# Redesigning an antibody Fv against a colicin immunity protein

The target is a bacterial colicin/pyocin immunity protein: MNNKMDRNELIELVKKILDCEGTEEEVDEMISKLEQNVIDPDISDYIYYDDLTPEQIVDKALAYKPILL

The starting Fv, with its heavy chain (HC) and light chain (LC) each numbered sequentially: VH: QVQLQQSGPRLVRPSQTLSLTCAISGDSVTSKRVYWSWIRQSPSRGLEWLGRTAYAGSWRNDYAVSVKSRITVNPDTSRNQFTLQLNSVTPEDTALYYCARLYLGQPGPGRGYLDYWGQGTLVTVSS VL: QSALTQPASVSGSPGQSITISCTGTSSNIGGHNYVNWYQQHPDKAPKVLLYEDSRRASGVSSRFSGSKSGNTASLTISGLQAEDQADYHCSSFVNKNELVFGGGTKLTVL

Structure prediction before any mutation:
């Protein structure tokens, strides 16, 4: 069952987001899609606050280690 | 509805520290996609951005070059507020001080706009 | 002096259109940084009118429009009304994190 994007798909999505491809609402939808496809709750912070390449953003998000209860 | 309520002294003597507080209601000082900012306004210099703080995994601050050696912006999560400290003030620091929320619009550097402002505090620096 | 240059004053008659310019350099407006516009009535805090060069803030009349070309942004107000009489401030960024303002423009509606 393929319910998550792979690394290359995530990078292409982040490239579109950083290039602001579309209306404000369309970019927000892409950010929501990105958030639904990674465990890291902070991936949008990397986009909004950090000066990172798409590859750096994705690799940082994929390296995230969740805190287990 | 987001509201920003300012407080602090209106008269400060030269060489002392100016301290102002901005209390936030309807939002959190730790909210994503925003910066919490200080701006001042004077007849001689118009609107002048001083600095900002935001939480994104950790606290980050940016300060205007003109005041960077004298300024601190401090968040307080327990009171849901943020403060301005400006050290070693002179009469040139006399101004109307505002806090404001910077909302980060679409991604990329060099963006955001000030969508909510405090009421303003006129601070006079005089002997 | 201000990082962004605005005319000190502009005037117009009710029903006319006016344009307020905001000129910077390649280090701010010309460096692809967004321009915002704020309206300020006497004794009030500024209020955002336009953001991201031309997007209108919530509740702002379509009489307000913005554009940007090269180092210059423009605010156009069509169908001038008495309540448009105010100060207008442009802003942009130097580098990614330093917010800068124009000197402000006083609009008089005669």
């Amino acid at each position: 069952m393929n319910n998550k994007m792979d690394r290359n798909e995530l990078i292409e999505l982040v490239k579109k987001i950083l290039d602001c491809e579309g209306t404000e609402e369309e970019v927000d939808e892409m950010i929501s899609k990105l958030e639904q496809n990674v465990i890291d709750p902070d991936i949008s912070d990397y986009i909004y606050y950090d000066d990172l390449t798409p590859e750096q953003i994705v690799d940082k998000a994929l390296a995230y280690k969740p805190i287990l209860l | 509805q987001v509201q920003l309520q300012q407080s602090g002294p209106r008269l400060v003597r030269p060489s002392q520290t100016l301290s102002l507080t901005c209390a936030i209601s309807g939002d959190s000082v730790t909210s994503k996609r925003v910066y919490w900012s200080w701006i001042r306004q004077s007849p001689s210099r118009g609107l002048e951005w001083l600095g900002r703080t935001a939480y994104a995994g950790s606290w980050r601050n940016d300060y205007a070059v003109s005041v960077k050696s004298r300024i601190t912006v401090n968040p307080d999560t327990s009171r849901n507020q943020f403060t301005l400290q400006l050290n070693s003030v002179t009469p040139e620091d006399t101004a109307l001080y505002y806090c404001a929320r910077l909302y980060l619009g679409q991604p990329g550097p060099g963006r955001g706009y000030l969508d909510y402002w405090g009421q303003g505090t006129l601070v006079t620096v005089s002997s | 002096q201000s990082a962004l240059t605005q005319p000190a004053s502009v005037s117009g008659s009710p029903g006319q259109s006016i344009t307020i310019s905001c000129t910077g350099t390649s280090s701010n407006i010309g460096g692809h940084n967004y321009v915002n516009w704020y309206q300020q009535h006497p004794d009030k805090a500024p209020k955002v009118l336009l953001y991201e060069d031309s997007r209108r803030a919530s509740g702002v009349s379509s009489r307000f429009s913005g554009s940007k070309s090269g180092n210059t942004a423009s605010l156009t107000i069509s169908g001038l009304q008495a309540e448009d009489q105010a100060d207008y401030h442009c802003s942009s960024f130097v580098n990614k994190n330093e917010l800068v303002f124009g000197g402000g423009t006083k609009l008089t509606v005669l």

All structures and outcomes here come from a structural model, so they are plausible predictions that no measurement has confirmed.

## Trial 1: HC R33V and LC R55Y

HC R33 forms a salt bridge with target D28, rests against and hydrogen-bonds to target Y48, and bonds to target Y49 through its backbone. LC R55 only grazes target E24.

With valine and tyrosine in their places, the variant scores below the starting design, which remains the parent, the best design so far. The model finds no reliable pose. Valine's inability to form a salt bridge may matter, but either replacement could be responsible.

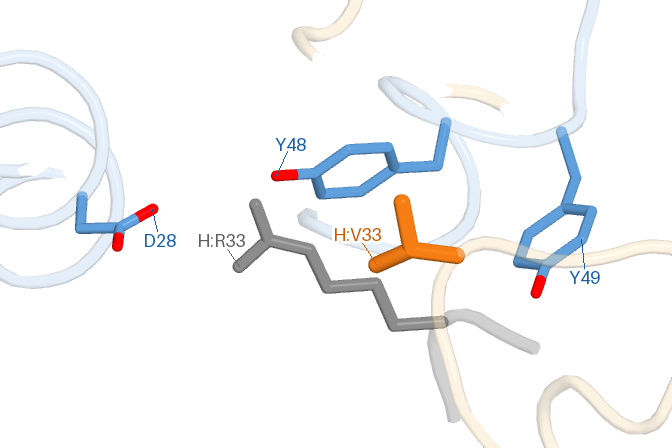
HC R33V near target D28, Y48 and Y49, with the old side chain gray, the new one orange and target residues blue. Throughout, dashed lines are the polar contacts of just the one model drawn; the text follows the consensus of the predictions, so the two can differ.

## Trial 2: HC G105I

Isoleucine adds a branched side chain at HC G105, a CDR-H3 glycine that just brushes target Y48.

The variant scores about level with the parent and is not kept. HC I105 leans on target E24, and its loop gains contacts with target C20, I47 and D50, while HC R60 stops packing against target Y49. Gains and losses may cancel.

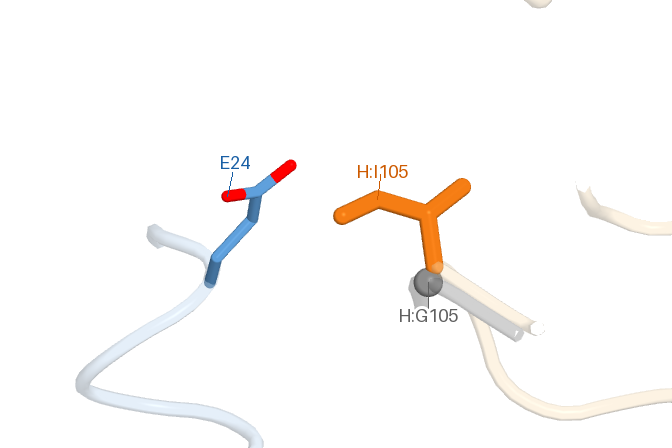
HC G105I beside target E24.

## Trial 3: HC R33K and HC R111F

Lysine preserves the charge that HC R33 offers target D28. Phenylalanine replaces HC R111, which lies against target Y48 and hydrogen-bonds to its backbone.

Together they are predicted to impair binding, and the parent stays. No dependable pose emerges. Phenylalanine's side chain cannot donate a hydrogen bond, a possible cost, though this trial cannot separate the replacements.

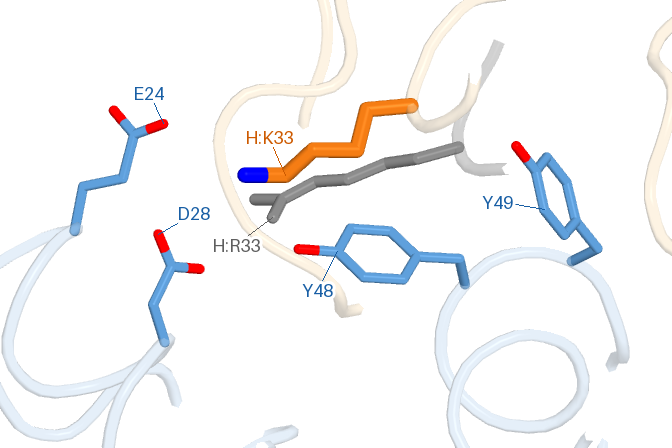
HC R33K with target E24, D28, Y48 and Y49.

## Trial 4: HC R33K

Now lysine alone replaces HC R33, the partner of target D28, Y48 and Y49.

This variant outperforms the parent in silico and takes its place. HC K33 gives up the hydrogen bond to target Y48 but keeps the other contacts and bridges to target E24 as well as D28. Nearby, HC Y103 engages target E24, and HC Q106 trades contact with target C20 for a bond to the backbone of target G22. Lysine seems well placed between the acids, which points to HC R111F as the liability in trial 3.

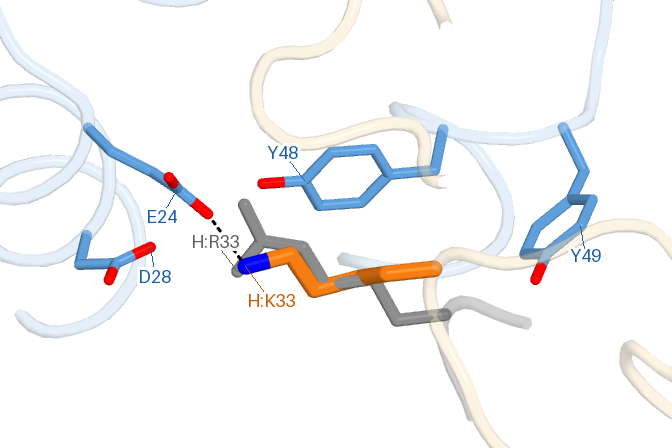
HC R33K among target E24, D28, Y48 and Y49.

## Trial 5: HC A56I and HC Q106N

HC A56, tucked against target D45 and Y49, grows to isoleucine. HC Q106, bonded to the backbone of target G22, shortens to asparagine.

The pair scores far below the parent and is dropped. HC I56 touches only target Y49, and HC N106 meets target C20 without the former hydrogen bond. Crowding at the first site or shorter reach at the second could explain the loss.

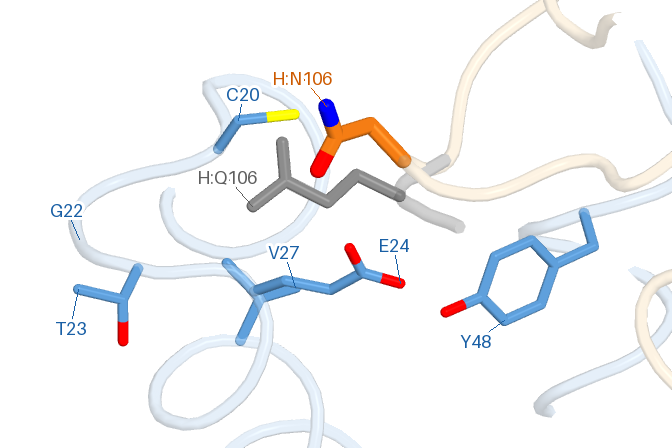
HC Q106N near target C20, G22 and E24.

## Trial 6: HC K32R and LC K96R

Two lysines become arginines: HC K32, paired with target D45, and LC K96, paired with target D51.

In silico, the variant underperforms the parent, so both lysines stay. The salt bridges survive, with an added hydrogen bond to target S44 and packing against target D51. Elsewhere, HC Y103 loses its packing against target E24 and HC Q106 its bond to target G22. The larger side chains may shift the wider fit.

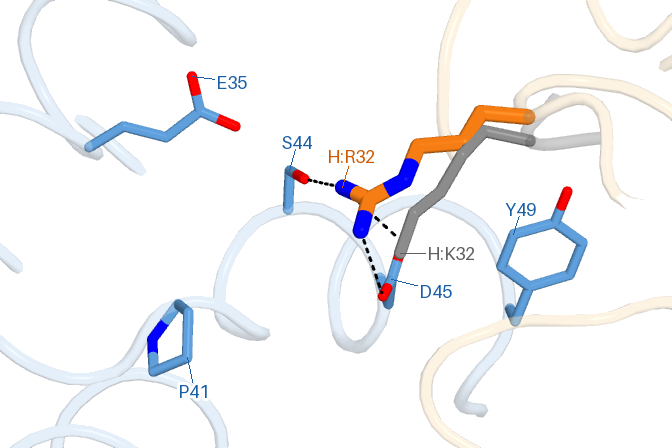
HC K32R with target P41, S44 and D45.

## Trial 7: HC Y103H and HC G105P

Histidine replaces HC Y103, which touches and hydrogen-bonds to target E24. Proline replaces HC G105, which only skims target E24 and Y48.

The combination is predicted to improve binding and becomes the parent. HC H103 preserves tyrosine's contacts, and HC P105 now rests on target E24. Proline restricts the backbone and may hold CDR-H3 in a useful shape, but its share of the gain is unknown.

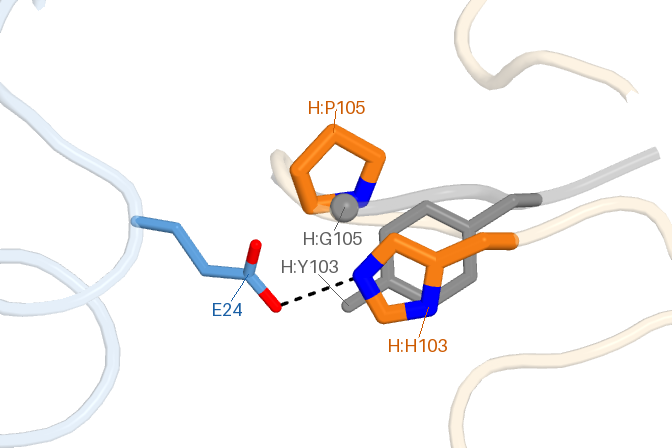
HC Y103H and HC G105P around target E24.

## Trial 8: HC A56N and HC P105I

Asparagine replaces HC A56 beside target D45 and Y49, while isoleucine replaces HC P105 against target E24.

The result falls far below the parent's score and is set aside, with no trustworthy pose to inspect. Isoleucine at HC 105 is about as good as glycine in trial 2, casting suspicion on the larger, polar HC N56, although losing proline may also hurt.

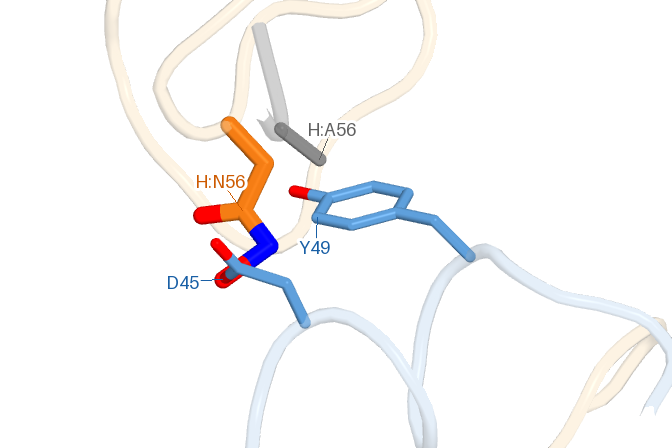
HC A56N beside target D45 and Y49.

## Trial 9: HC R60I and HC P107W

HC R60, which lies along target Y49 and pairs with target D50, becomes isoleucine. HC P107, nestled among target I17, L18, V27, I47 and Y48, becomes tryptophan.

These replacements are predicted to impair binding severely, and neither is kept. The model cannot place the variant with confidence. Tryptophan may be too large for that hydrophobic patch, and isoleucine cannot supply the salt bridge.

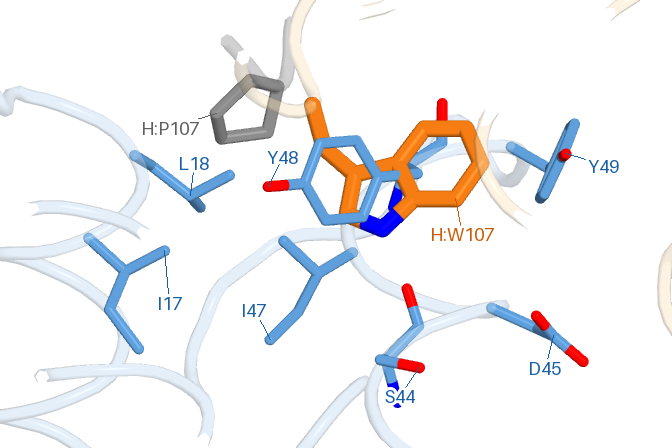
HC P107W laid onto the parent's pose, near target I17, L18, I47 and Y48.

## Trial 10: HC R60F

Phenylalanine puts an uncharged ring where HC R60 meets target Y49 and D50.

The variant scores below the parent, which is retained. HC F60 still lies against target Y49, and LC K96 gains packing against target D51, but the bridge to target D50 is gone. Packing alone apparently cannot substitute for the charge.

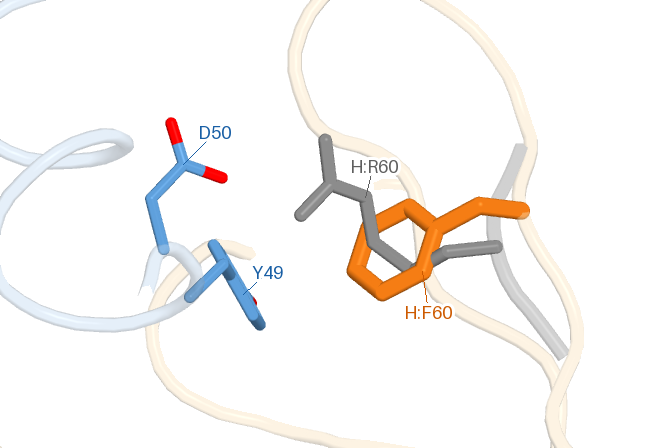
HC R60F next to target Y49 and D50.

## Trial 11: HC H103R and LC R55T

Arginine replaces HC H103, which touches and hydrogen-bonds to target E24. Threonine replaces LC R55, which in this parent bonds to the backbone of target E21 and G22.

The pair underperforms in silico and is discarded. HC R103 forms a salt bridge with target E24, but HC P105 loses contact with that residue, and LC T55 has no lasting target contact. These losses may outweigh the new charge pair.

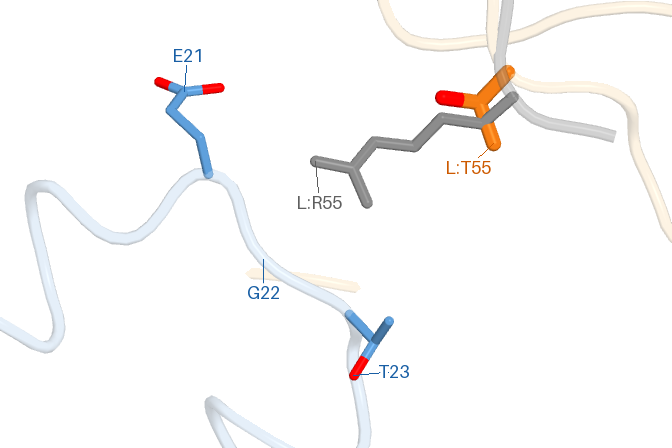
LC R55T near target E21, G22 and T23.

## Trial 12: HC K33N

HC K33 bridges target E24 and D28 and contacts target Y48 and Y49. Its replacement, asparagine, is shorter and neutral.

This single change scores far below the parent, so lysine stays. HC N33 keeps the contacts with both tyrosines but neither salt bridge, strongly suggesting that a positive charge reaching those acids is what counts here.

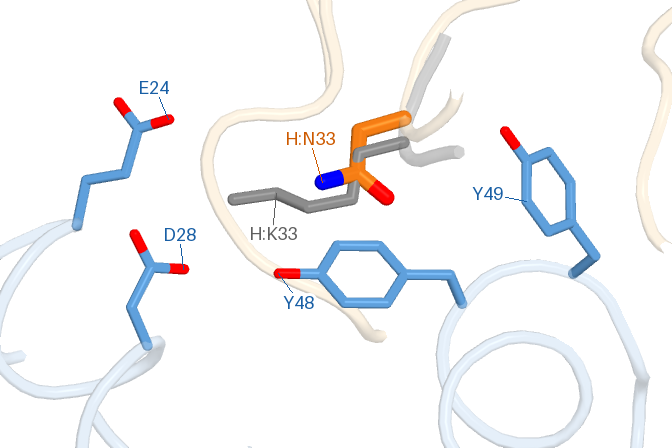
HC K33N with target E24, D28, Y48 and Y49.

## Trial 13: HC A56Y and LC K96H

HC A56, against target D45 and Y49, becomes tyrosine. LC K96, salt-bridged to target D51, becomes histidine.

Predicted binding is greatly impaired, and the parent stands. HC Y56 keeps alanine's partners and new contacts appear elsewhere, but the usually neutral histidine hardly reaches target D51. The lost bridge is one possible cause. Bulk at HC 56 is another, though the contacts do not show it.

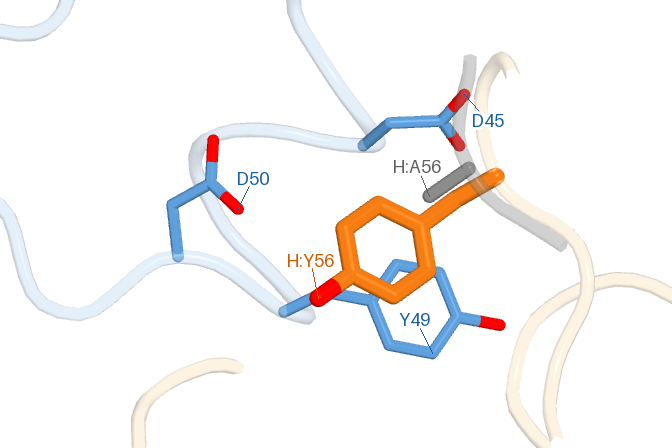
HC A56Y beside target D45, Y49 and D50.

## Trial 14: LC R55N

Asparagine replaces LC R55, a hydrogen-bond donor to the backbone of target E21 and G22.

The variant underperforms the parent in silico and is not carried forward. LC N55 makes no persistent target contact. Like threonine in trial 11, it can donate hydrogen bonds but is probably too short to reach this loop.

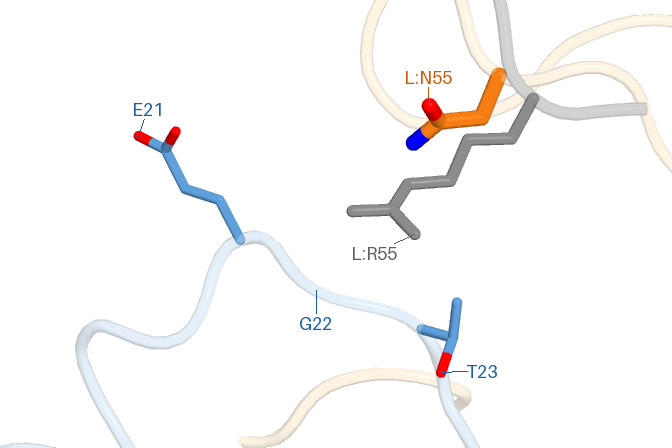
LC R55N near target E21, G22 and T23.

## Trial 15: HC K33R and HC Q106R

Arginine returns in place of HC K33, the partner of target E24 and D28. It also replaces HC Q106, which bonds to the backbone of target G22.

Predicted binding is essentially unchanged, and the parent stays. HC R33 holds both acids and hydrogen-bonds to target Y48, while HC R106 bonds to the backbone of target C20. HC K32 gains a bridge to target D42, and HC P107 loses target V27. Given trial 4, a cost at HC 33 may mask a benefit at HC 106.

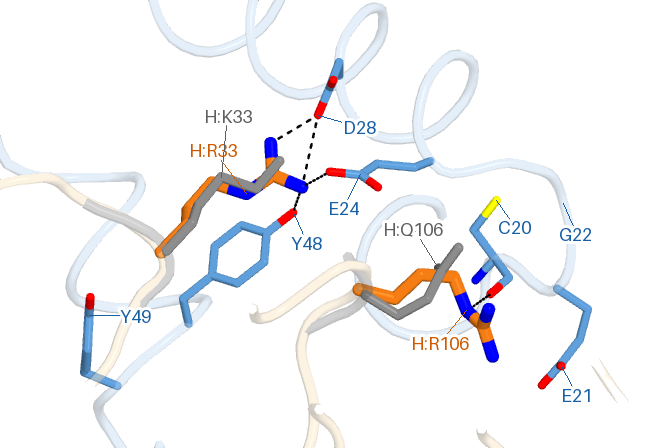
HC K33R and HC Q106R with target C20, G22, E24, D28 and Y48.

## Trial 16: HC S31G and HC Q106R

Arginine again replaces HC Q106 at target G22, this time alongside glycine at HC S31, which only brushes target Y49.

The variant scores above the parent and succeeds it. HC R106 bonds to the backbone of both target C20 and G22 and lies against target E21, while HC G31 remains peripheral. A long, positive donor plausibly suits this acidic loop, though glycine could contribute by changing the flexibility of CDR-H1.

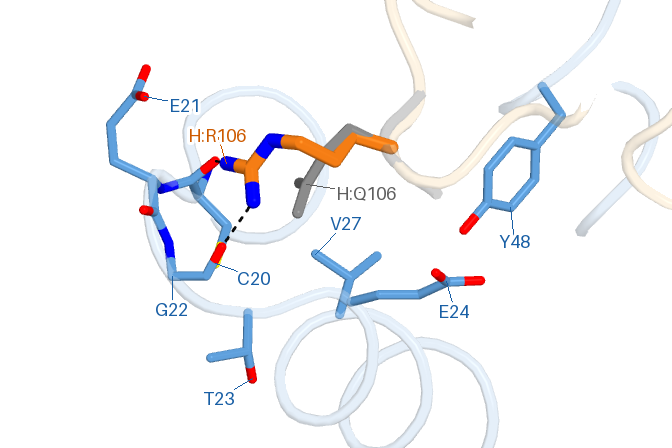
HC Q106R beside target C20, E21 and G22.

## Trial 17: HC R106E

Glutamate reverses the charge of HC R106, which contacts target C20, E21 and G22.

The variant underperforms in silico by a wide margin, so arginine remains. HC E106 only grazes target C20 and Y48, and HC P105 loses target E24. Glutamate cannot donate hydrogen bonds to backbone carbonyls and is probably repelled by target E21 and E24.

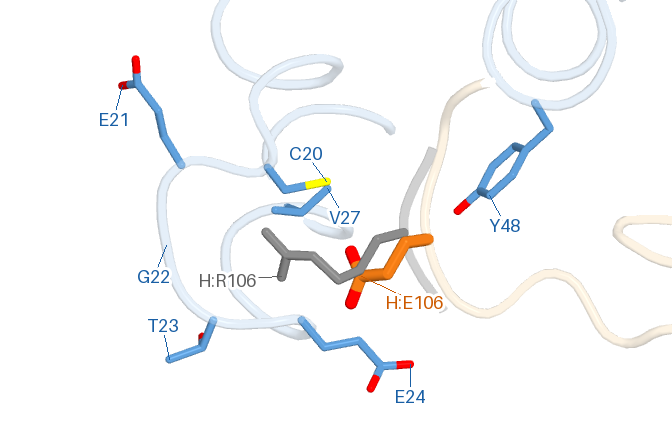
HC R106E with target C20, E21, G22, E24 and Y48.

## Trial 18: HC K33I and HC R111L

Hydrophobic residues replace HC K33, the bridge to target E24 and D28, and HC R111, which by now has no stable target contact.

The pair scores far below the parent and is dropped. HC I33 retains target Y48 and Y49 but loses both acids. HC R106 exchanges target E21 and G22 for V27, and HC P107 loses target I17. As in trial 12, the missing lysine charge is the likely cause, although HC R111L may add to it.

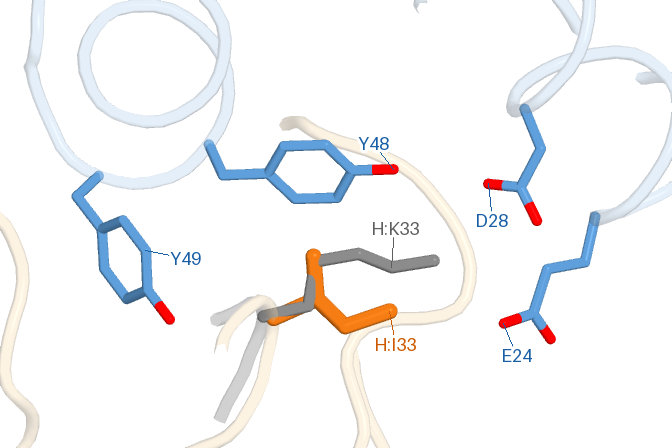
HC K33I among target E24, D28, Y48 and Y49.

## The final design: HC S31G, R33K, Y103H, G105P and Q106R

The best design comes from trial 16 and leaves the LC unchanged. It scores far above the starting Fv, and its interface is predicted with moderate confidence.

Its sequence: VH: QVQLQQSGPRLVRPSQTLSLTCAISGDSVTGKKVYWSWIRQSPSRGLEWLGRTAYAGSWRNDYAVSVKSRITVNPDTSRNQFTLQLNSVTPEDTALYYCARLHLPRPGPGRGYLDYWGQGTLVTVSS VL: QSALTQPASVSGSPGQSITISCTGTSSNIGGHNYVNWYQQHPDKAPKVLLYEDSRRASGVSSRFSGSKSGNTASLTISGLQAEDQADYHCSSFVNKNELVFGGGTKLTVL

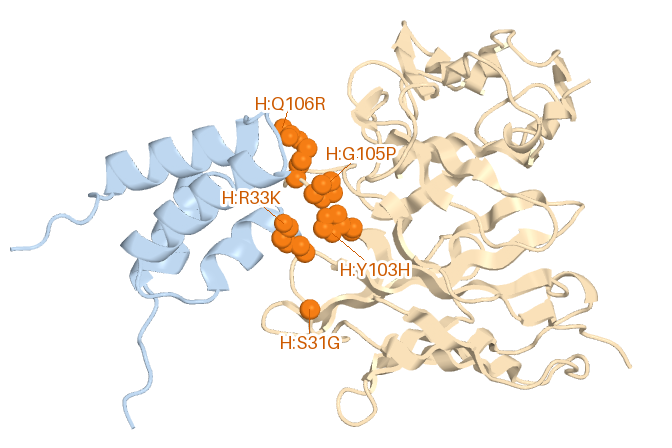
The final complex, with the target pale blue, the binder pale orange and side chains that differ from the start as orange spheres.

## What this target wants from a binder

The predictions favor positive side chains arranged around a compact hydrophobic center. In that center, HC Y35, A54, A56 and L104 gather around target Y49, while HC P107 sits against target I17, L18, I47 and Y48. Alanine at HC 56 and proline at HC 107 look safest: every larger replacement scores far lower, although always alongside a second change.

Around the center, the clearest preferences are lysine at HC 33 for target E24 and D28, arginine at HC 60 for target D50, and arginines at HC 106 and LC 55 for the target's C20–G22 backbone. HC K32 and LC K96 pair with target D45 and D51. HC H103 and P105, favored as a pair, add a hydrogen bond and packing at target E24.

The model argues against neutral replacements at HC 33, HC 60 and LC 55, and against an acid at HC 106. Fit appears to matter along with charge, since lysine scores above arginine at HC 33, and a new contact can come at the expense of others across the interface.